The binder, a nanobody, covers a patch on an anti-sigma factor antagonist from a Gammaproteobacteria bacterium. Helices supply a cluster of leucines bordered by small polar side chains, and an adjoining loop presents a phenylalanine among acidic residues.

Target sequence: MNVSTEVNNTITVARLDGRLDAAAVRNYRDELKKTTEGLDKWMILNMENVDFIDSSGLGLIVSLVRNARENNADVAISNLSAQAQTLFELTRMTRIFSIYADENSALESLS

Starting nanobody: DVQLVESGGGLVQPGGSLRLSCAASESNFKINIMAWYRQGPGEQRELVAVIINEDTAGYADSVKGRFTISRDNAKNMVYLLMSNLRPEDTAVYYCNRIGNKPWGQGTQVTVSS

The two are predicted to dock like this:
Amino acid sequence: MNVSTEVNNTITVARLDGRLDAAAVRNYRDELKKTTEGLDKWMILNMENVDFIDSSGLGLIVSLVRNARENNADVAISNLSAQAQTLFELTRMTRIFSIYADENSALESLS
Amino acid sequence: DVQLVESGGGLVQPGGSLRLSCAASESNFKINIMAWYRQGPGEQRELVAVIINEDTAGYADSVKGRFTISRDNAKNMVYLLMSNLRPEDTAVYYCNRIGNKPWGQGTQVTVSS
């Protein structure tokens, strides 16, 4: 998995590419956690190019939200695949996360 | 890779019960998000139940309260307990990891009087 990060109008956008699995958690947990500690207010996780997720990867997303909220910030998710969207809906994770259809919608809403 | 074998389907009367089984052969089964899907005659395949881990499961509205998904990580098994079955539950049922593309052969469930 690869991660690219940029700041757009005080919003940090992290774009995930590949498999959000246990290996991705080992490789990126510390970097992403540190990013949540330095947020102005919002981070957007763009998941357009995420083609696989396991419970380790899902746990990472939950921990990033928790860390951001402990630092008076928050994490939103954009570009979920249809299958990931259904997973989040059936398990009621849409109640935990701010979810947007795409990155631009998230940027417009959170600005 | 993961090989998934569904079993436990059959013919049952309305109001009846069945328990479907899914055997997986993989080393990291316990971290996989597992699901049951079904495909009725002339319909698209739909997700009916998902289990993230032993504590967290979700269900489609059409089966909520009647179906229970569970897992046994020691045996690499996923189950779907189906109760109070209706004719509209007639379908081929498939087990899979969330995001996995290859499908097994599935197991046929037929609910008919």

Numbering runs sequentially along each chain and follows no antibody scheme. None of these binders has been made or assayed, so the structures and the effects on binding are all predictions.

At the start, the backbone of binder Ile31 in CDR1 hydrogen-bonds to target Ser55, while binder Ile33, Leu47, Val50 and Ile52 lie against the leucine cluster. Framework Tyr37 and the backbone of Gly99 in CDR3 hydrogen-bond to target Gln83. Each variant is made from, and compared with, the parent sequence, meaning the best design up to that point. Substitutions are always in the binder.

## Ile33Leu + Val50His

Ile33 rests against target Asp54, Ser55 and Leu87, and Val50 in CDR2 against target Leu87 and Leu90. Changing both is predicted to impair binding severely, and the variant is dropped. It has no reliable placement on the target. A polar histidine probably suits the leucines poorly, though the altered branching at position 33 may also matter.

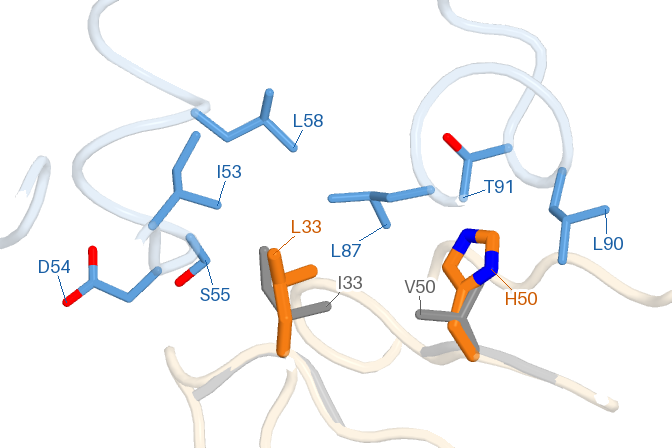
Ile33Leu + Val50His laid onto the parent's pose, with old side chains gray, new ones orange, and target residues, including Leu87 and Leu90, blue. Here and below, any dashes link polar atoms that lie close in one sampled model; a bond that most other predictions lack is treated as absent in the text.

## Thr56Ile + Ala57Ser

In CDR2, Thr56 has no stable contact with the target, and Ala57 only grazes target Thr91. The modelled interaction gets stronger, and both substitutions enter the parent sequence. Ile56 finds no steady partner here, Ser57 brushes target Leu90 and Thr91, and binder Ile31 now leans on target Asp54. These small changes do not clearly explain the gain.

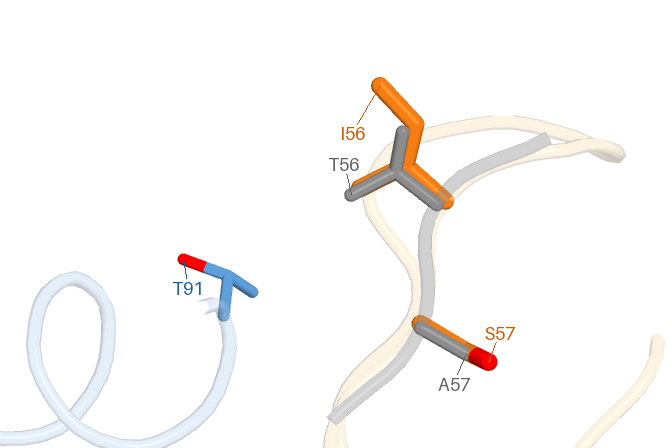
Thr56Ile + Ala57Ser beside target Thr91.

## Ile31Asn + Gly58Ala

Ile31 touches target Asp54 and bonds through its backbone to target Ser55, while Gly58 in CDR2 just reaches target Leu90 and Thr91. The modelled interaction becomes much weaker, so neither substitution is kept. Asn31 retains the backbone bonds but loses the Asp54 contact. Ala58 presses on Leu90 and Thr91, while binder Ile52 comes away from target Leu87 and Thr91, suggesting that even an added methyl group may displace CDR2.

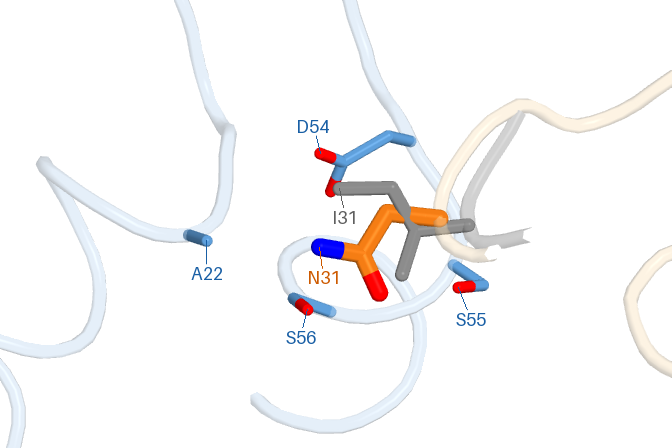
Ile31Asn with target Ala22, Asp54, Ser55 and Ser56.

## Ile33Leu + Gly58Leu

This variant puts leucine in place of Ile33, which sits on target Asp54, Ser55 and Leu87, and of Gly58, which skims target Leu90 and Thr91. It is predicted to impair binding greatly, and the parent sequence stands. No trustworthy complex emerges. Crowding at position 58 or a poorer fit at 33 could be responsible.

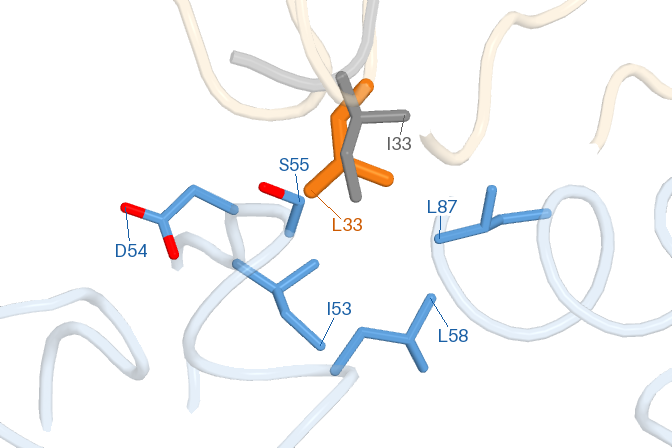
Ile33Leu superimposed on the parent's pose, near target Asp54, Ser55 and Leu87.

## Ile33Trp + Gly58Tyr

The same positions now take aromatic residues, with Ile33 facing target Asp54, Ser55 and Leu87, and Gly58 at the edge of target Leu90 and Thr91. The modelled interaction gets far weaker, and the pair is discarded. With the binding mode uncertain, one can only infer that the rings need more room than these sites offer.

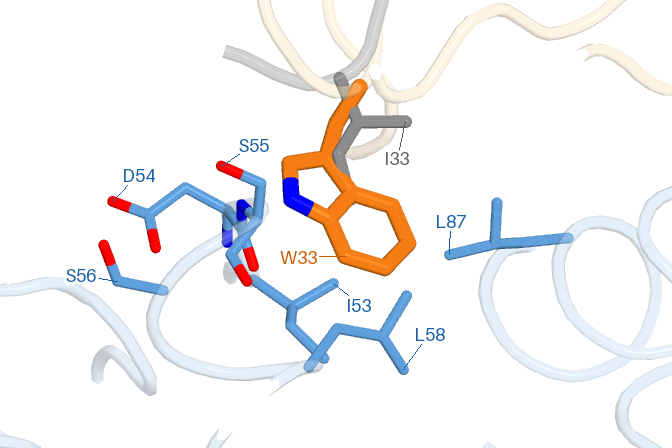
Ile33Trp laid onto the parent's pose, among target Asp54, Ser55, Leu58 and Leu87.

## Ile52Tyr + Ser57Leu

Ile52 in CDR2 nestles among target Ser55, Leu58, Leu87 and Thr91, and Ser57 lightly touches target Leu90 and Thr91. Enlarging both is predicted to impair binding sharply, leaving the parent sequence unchanged. The variant cannot be positioned with confidence. Tyrosine may be too long for the space isoleucine fills, although its effect cannot be separated from that of Leu57.

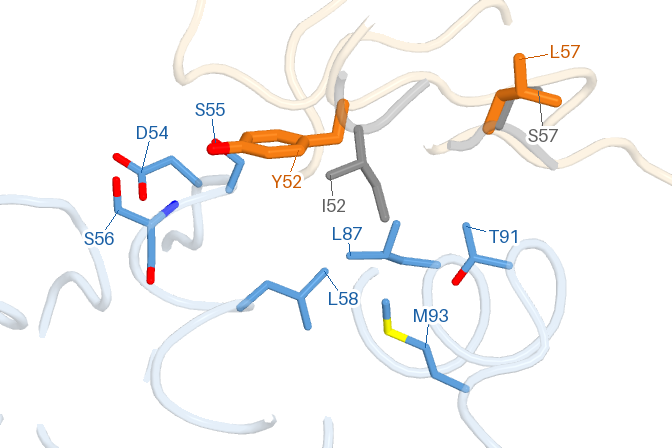
Ile52Tyr + Ser57Leu overlaid on the parent's pose, with target Leu58, Leu87, Thr91 and Met93.

## Asn32Ala + Asp55Ala

Asn32 in CDR1 makes glancing contact with target Phe52, and Asp55 in CDR2 has no consistent partner. The double alanine substitution is predicted to improve binding and is carried forward. Neither alanine makes a lasting contact, so the interface offers no direct explanation. An effect on loop conformation is possible.

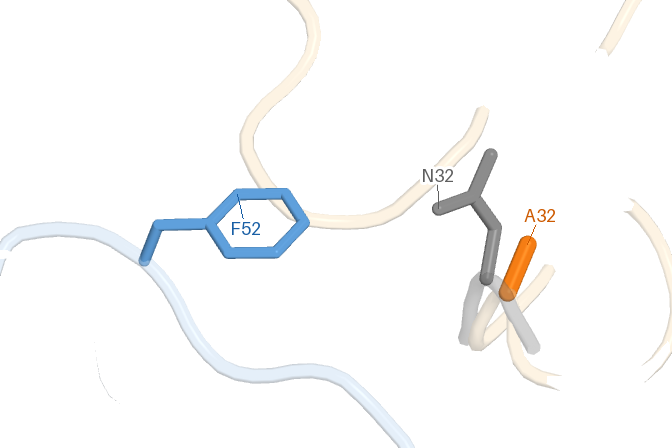
Asn32Ala next to target Phe52.

## Ile56Phe + Gly99Asn

In the current parent sequence, Ile56 has settled against target Thr91, and Gly99 lies just within reach of target Phe52 and Gln83. The modelled interaction gets weaker, and the variant is set aside. Phe56 does reach target Thr91 and Met93, and Asn99 lies on Phe52 and hydrogen-bonds to Gln83. However, binder Ile98 loses its packing against Gln83, so the new contacts may come at the expense of how CDR3 sits.

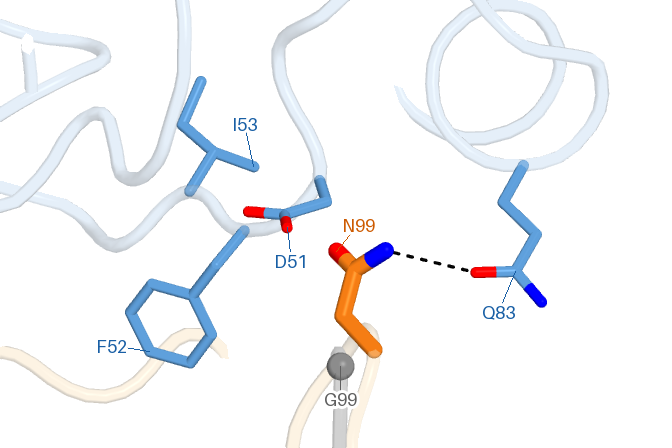
Gly99Asn with target Asp51, Phe52, Ile53 and Gln83.

## Val50Lys + Ile56Ser

Val50 covers target Leu87 and Leu90, and Ile56 meets target Thr91. Replacing them makes the modelled interaction much weaker, so both stay as they were. There is no dependable pose to inspect, but burying a charged lysine against leucines would be costly, and serine offers less nonpolar surface to Thr91.

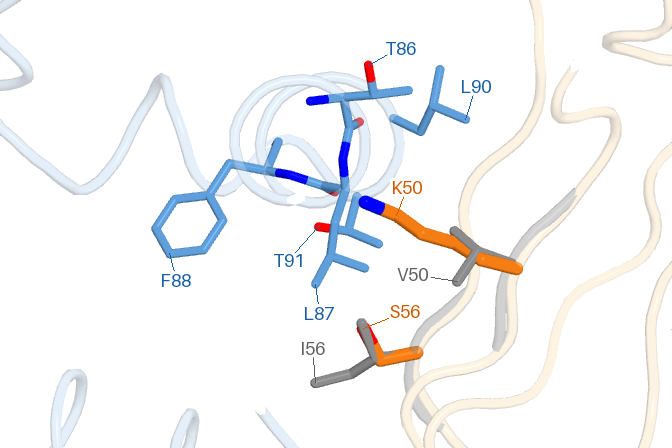
Val50Lys + Ile56Ser placed on the parent's pose, by target Leu87, Leu90 and Thr91.

## Val50Phe + Arg97Ser

Here Val50, on target Leu87 and Leu90, changes along with Arg97 in CDR3, which lies against target Phe52. The combination is predicted to impair binding heavily and is not retained. The model settles on no clear arrangement. Phenylalanine is hydrophobic but may overfill the valine site, while serine is probably too short to cover Phe52.

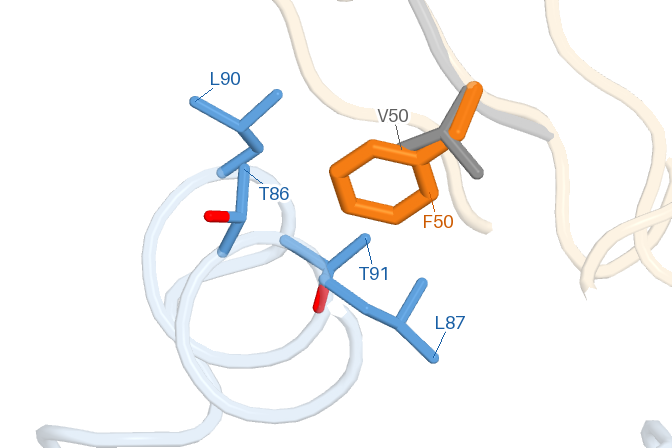
Val50Phe laid onto the parent's pose, facing target Thr86, Leu87, Leu90 and Thr91.

## Ile31Leu

At this stage Ile31 engages the target through backbone hydrogen bonds to Ser55. Exchanging it for its isomer is predicted to improve binding, and Leu31 joins the parent sequence. The gain belongs to this substitution alone, yet the contacts stay the same. Perhaps moving the branch point away from the main chain lets the loop hold those bonds more comfortably.

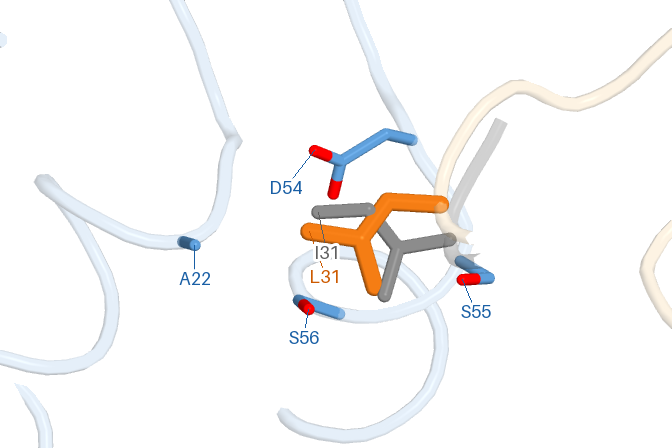
Ile31Leu near target Ala22, Asp54, Ser55 and Ser56.

## Ile52Met + Arg97Lys

Ile52 contacts target Ser55, Leu58, Leu87 and Thr91. Arg97 rests on target Phe52, close to the like charge of target Arg19. With these substitutions the modelled interaction gets far weaker, and the parent sequence is kept. Met52 holds Leu58 and Thr91 and reaches target Met93, but gives up Ser55 and Leu87, while Lys97 makes no stable contact. Preserving hydrophobicity and charge apparently does not make up for the change in shape.

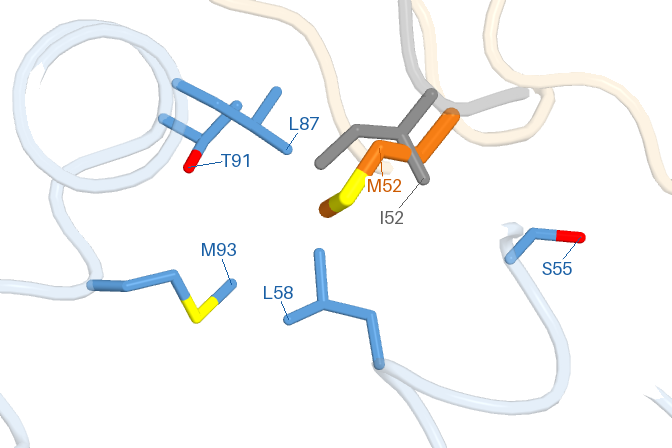
Ile52Met among target Ser55, Leu58, Leu87, Thr91 and Met93.

## Ile33Arg + Arg97Asn

Ile33 is seated on target Asp54, Ser55 and Leu87, and Arg97 on target Phe52 near target Arg19. This pair is predicted to impair binding drastically and goes no further. No convincing pose results. Although arginine could in principle pair with Asp54, a long charged residue probably fits badly beside Leu87, and Asn97 may leave Phe52 uncovered.

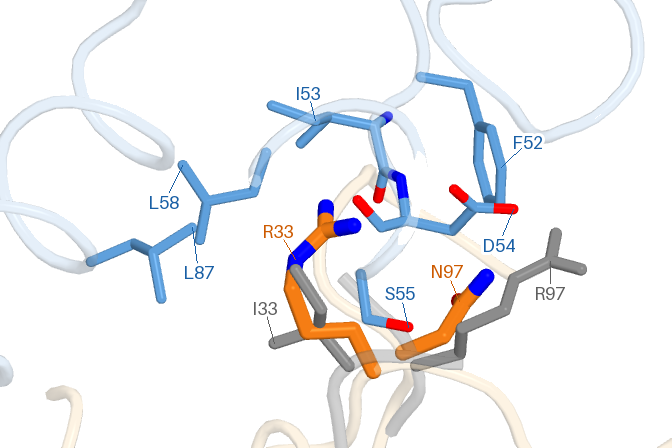
Ile33Arg + Arg97Asn superimposed on the parent's pose, with target Phe52, Asp54, Ser55 and Leu87.

## Lys30Phe + Leu31Glu

In CDR1, Lys30 grazes target Ser55, the residue to which the Leu31 backbone bonds. The modelled interaction weakens, and neither substitution is adopted. Phe30 touches Ser55 as lightly as lysine does. Glu31 keeps the backbone bonds and adds a hydrogen bond to target Ser56, but it brings a negative charge close to target Asp54, and that repulsion may outweigh the new bond.

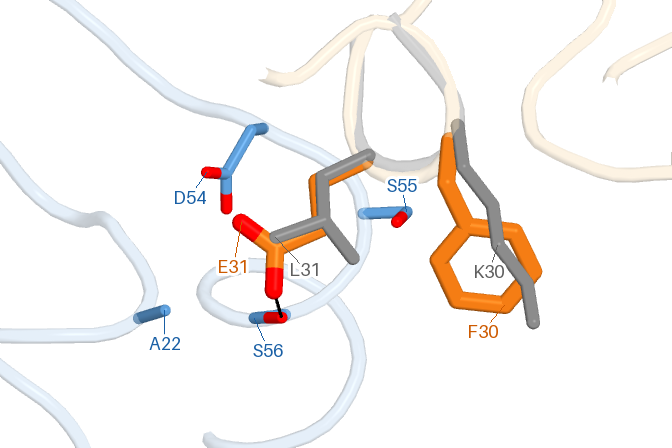
Lys30Phe + Leu31Glu beside target Ala22, Asp54, Ser55 and Ser56.

## Leu31Ile + Gly58Phe

Leu31, bonded through its backbone to target Ser55, reverts to isoleucine, and Gly58, marginally in touch with target Leu90 and Thr91, gains a ring. The result is a much weaker modelled interaction, and the variant is rejected. Its position on the target is unresolved. Since earlier parent sequences accommodate Ile31, bulk at position 58 is the likelier main cause.

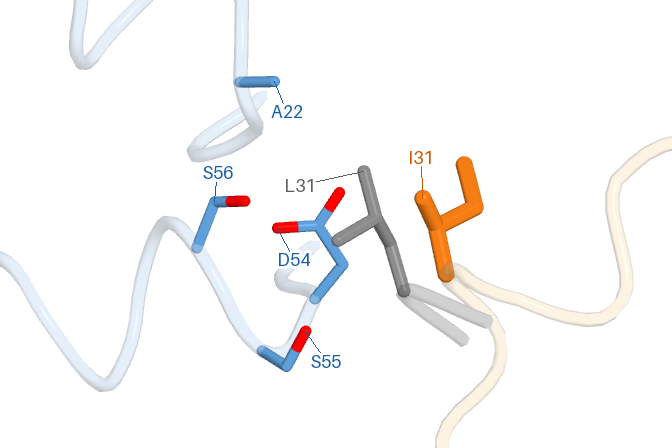
Leu31Ile with target Ala22, Asp54, Ser55 and Ser56.

## Tyr59Asn + Arg97Tyr

Tyr59 in CDR2 only brushes target Leu90, while Arg97 lies on target Phe52 with its charge near target Arg19. The modelled interaction gets stronger, and this becomes the parent sequence. Asn59 remains peripheral, and Tyr97 keeps the Phe52 contact without the repulsion. Binder Ile98 gains a main-chain hydrogen bond with target Ile53, and binder Ile33 and Ile56 pack against target Ile53 and Thr91 respectively, though binder Ile52 leaves target Ser55. A neutral ring against Phe52 is a plausible explanation, but no variant isolates it.

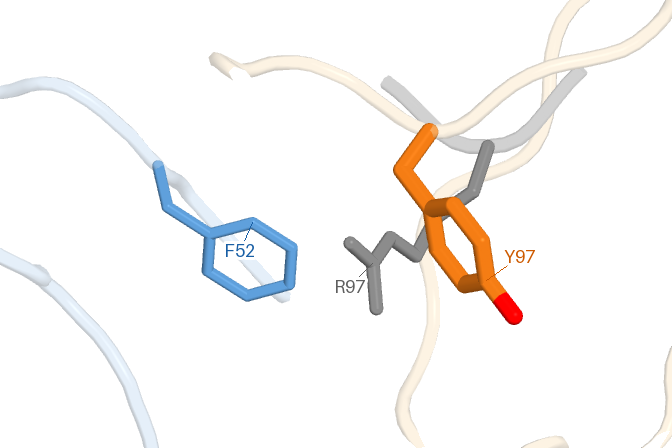
Arg97Tyr against target Phe52.

## Leu31Asn + Ser57Ala

Leu31 makes its backbone bonds to target Ser55, and Ser57 skims target Leu90 and Thr91. These substitutions are predicted to impair binding, so the parent sequence holds. Asn31 preserves the bonds, while Ala57 grazes only Thr91. The contacts change too little to explain the loss.

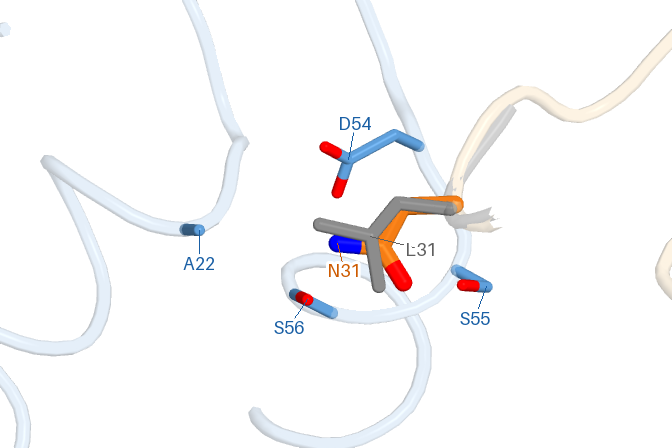
Leu31Asn near target Ala22, Asp54, Ser55 and Ser56.

## Leu31Asn + Asn59Tyr

Leu31, at target Ser55, again becomes asparagine, while Asn59, in faint contact with target Leu90, returns to tyrosine. The modelled interaction gets weaker, and the pair is left out. Both positions keep their contacts, which leaves the cause unclear. Every variant with Asn31 falls behind its parent, hinting at a preference for a nonpolar side chain there, although asparagine is never tried alone.

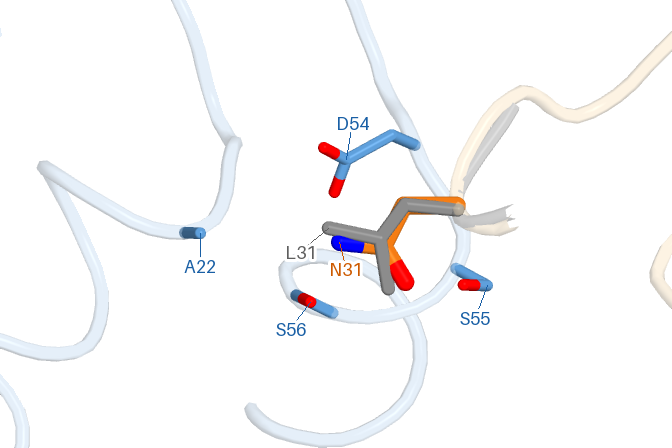
Leu31Asn alongside target Ala22, Asp54, Ser55 and Ser56.

## The resulting design and what the target favors

The best design carries Ile31Leu + Asn32Ala + Asp55Ala + Thr56Ile + Ala57Ser + Tyr59Asn + Arg97Tyr, and its modelled interaction is far stronger than that of the starting nanobody.

Final sequence: DVQLVESGGGLVQPGGSLRLSCAASESNFKLAIMAWYRQGPGEQRELVAVIINEAISGNADSVKGRFTISRDNAKNMVYLLMSNLRPEDTAVYYCNYIGNKPWGQGTQVTVSS

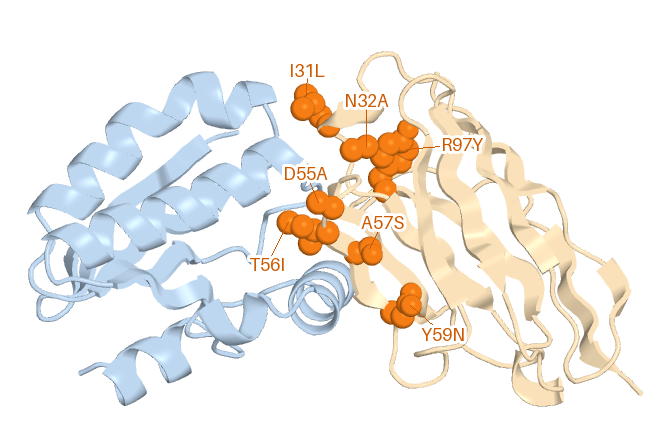
The whole final complex, with the target pale blue, the binder pale orange, and side chains that differ from the start as orange spheres.

The final interface is predicted with confidence. At its centre, the predictions favor compact, branched aliphatic residues: binder Ile33, Val50 and Ile52, which together cover target Leu58, Leu87 and Leu90. Every variant that alters one of them is predicted to bind far more weakly, though each also carries a second substitution. The same holds for binder Gly58, which seems best left without a side chain. Around this centre, binder Leu47 meets target Thr86, binder Ile56 meets target Thr91, and binder Tyr37 hydrogen-bonds to target Gln83.

Main-chain hydrogen bonds supply much of the polar recognition, linking binder Leu31, Ile98, Gly99 and Asn100 to target Ser55, Ile53, Gln83 and Asp51 respectively. Leucine is the favored residue among those tried at binder position 31, and a neutral aromatic appears to suit position 97, where it shares target Phe52 with binder Lys101. Like charges remain close between binder Lys64 and target Arg92, and between binder Lys101 and target Arg19, but no variant probes them.

The predictions therefore favor keeping the aliphatic centre and the backbone pairing intact, while avoiding bulky or charged residues over the leucine cluster, added bulk at binder position 58, and an acidic side chain next to target Asp54.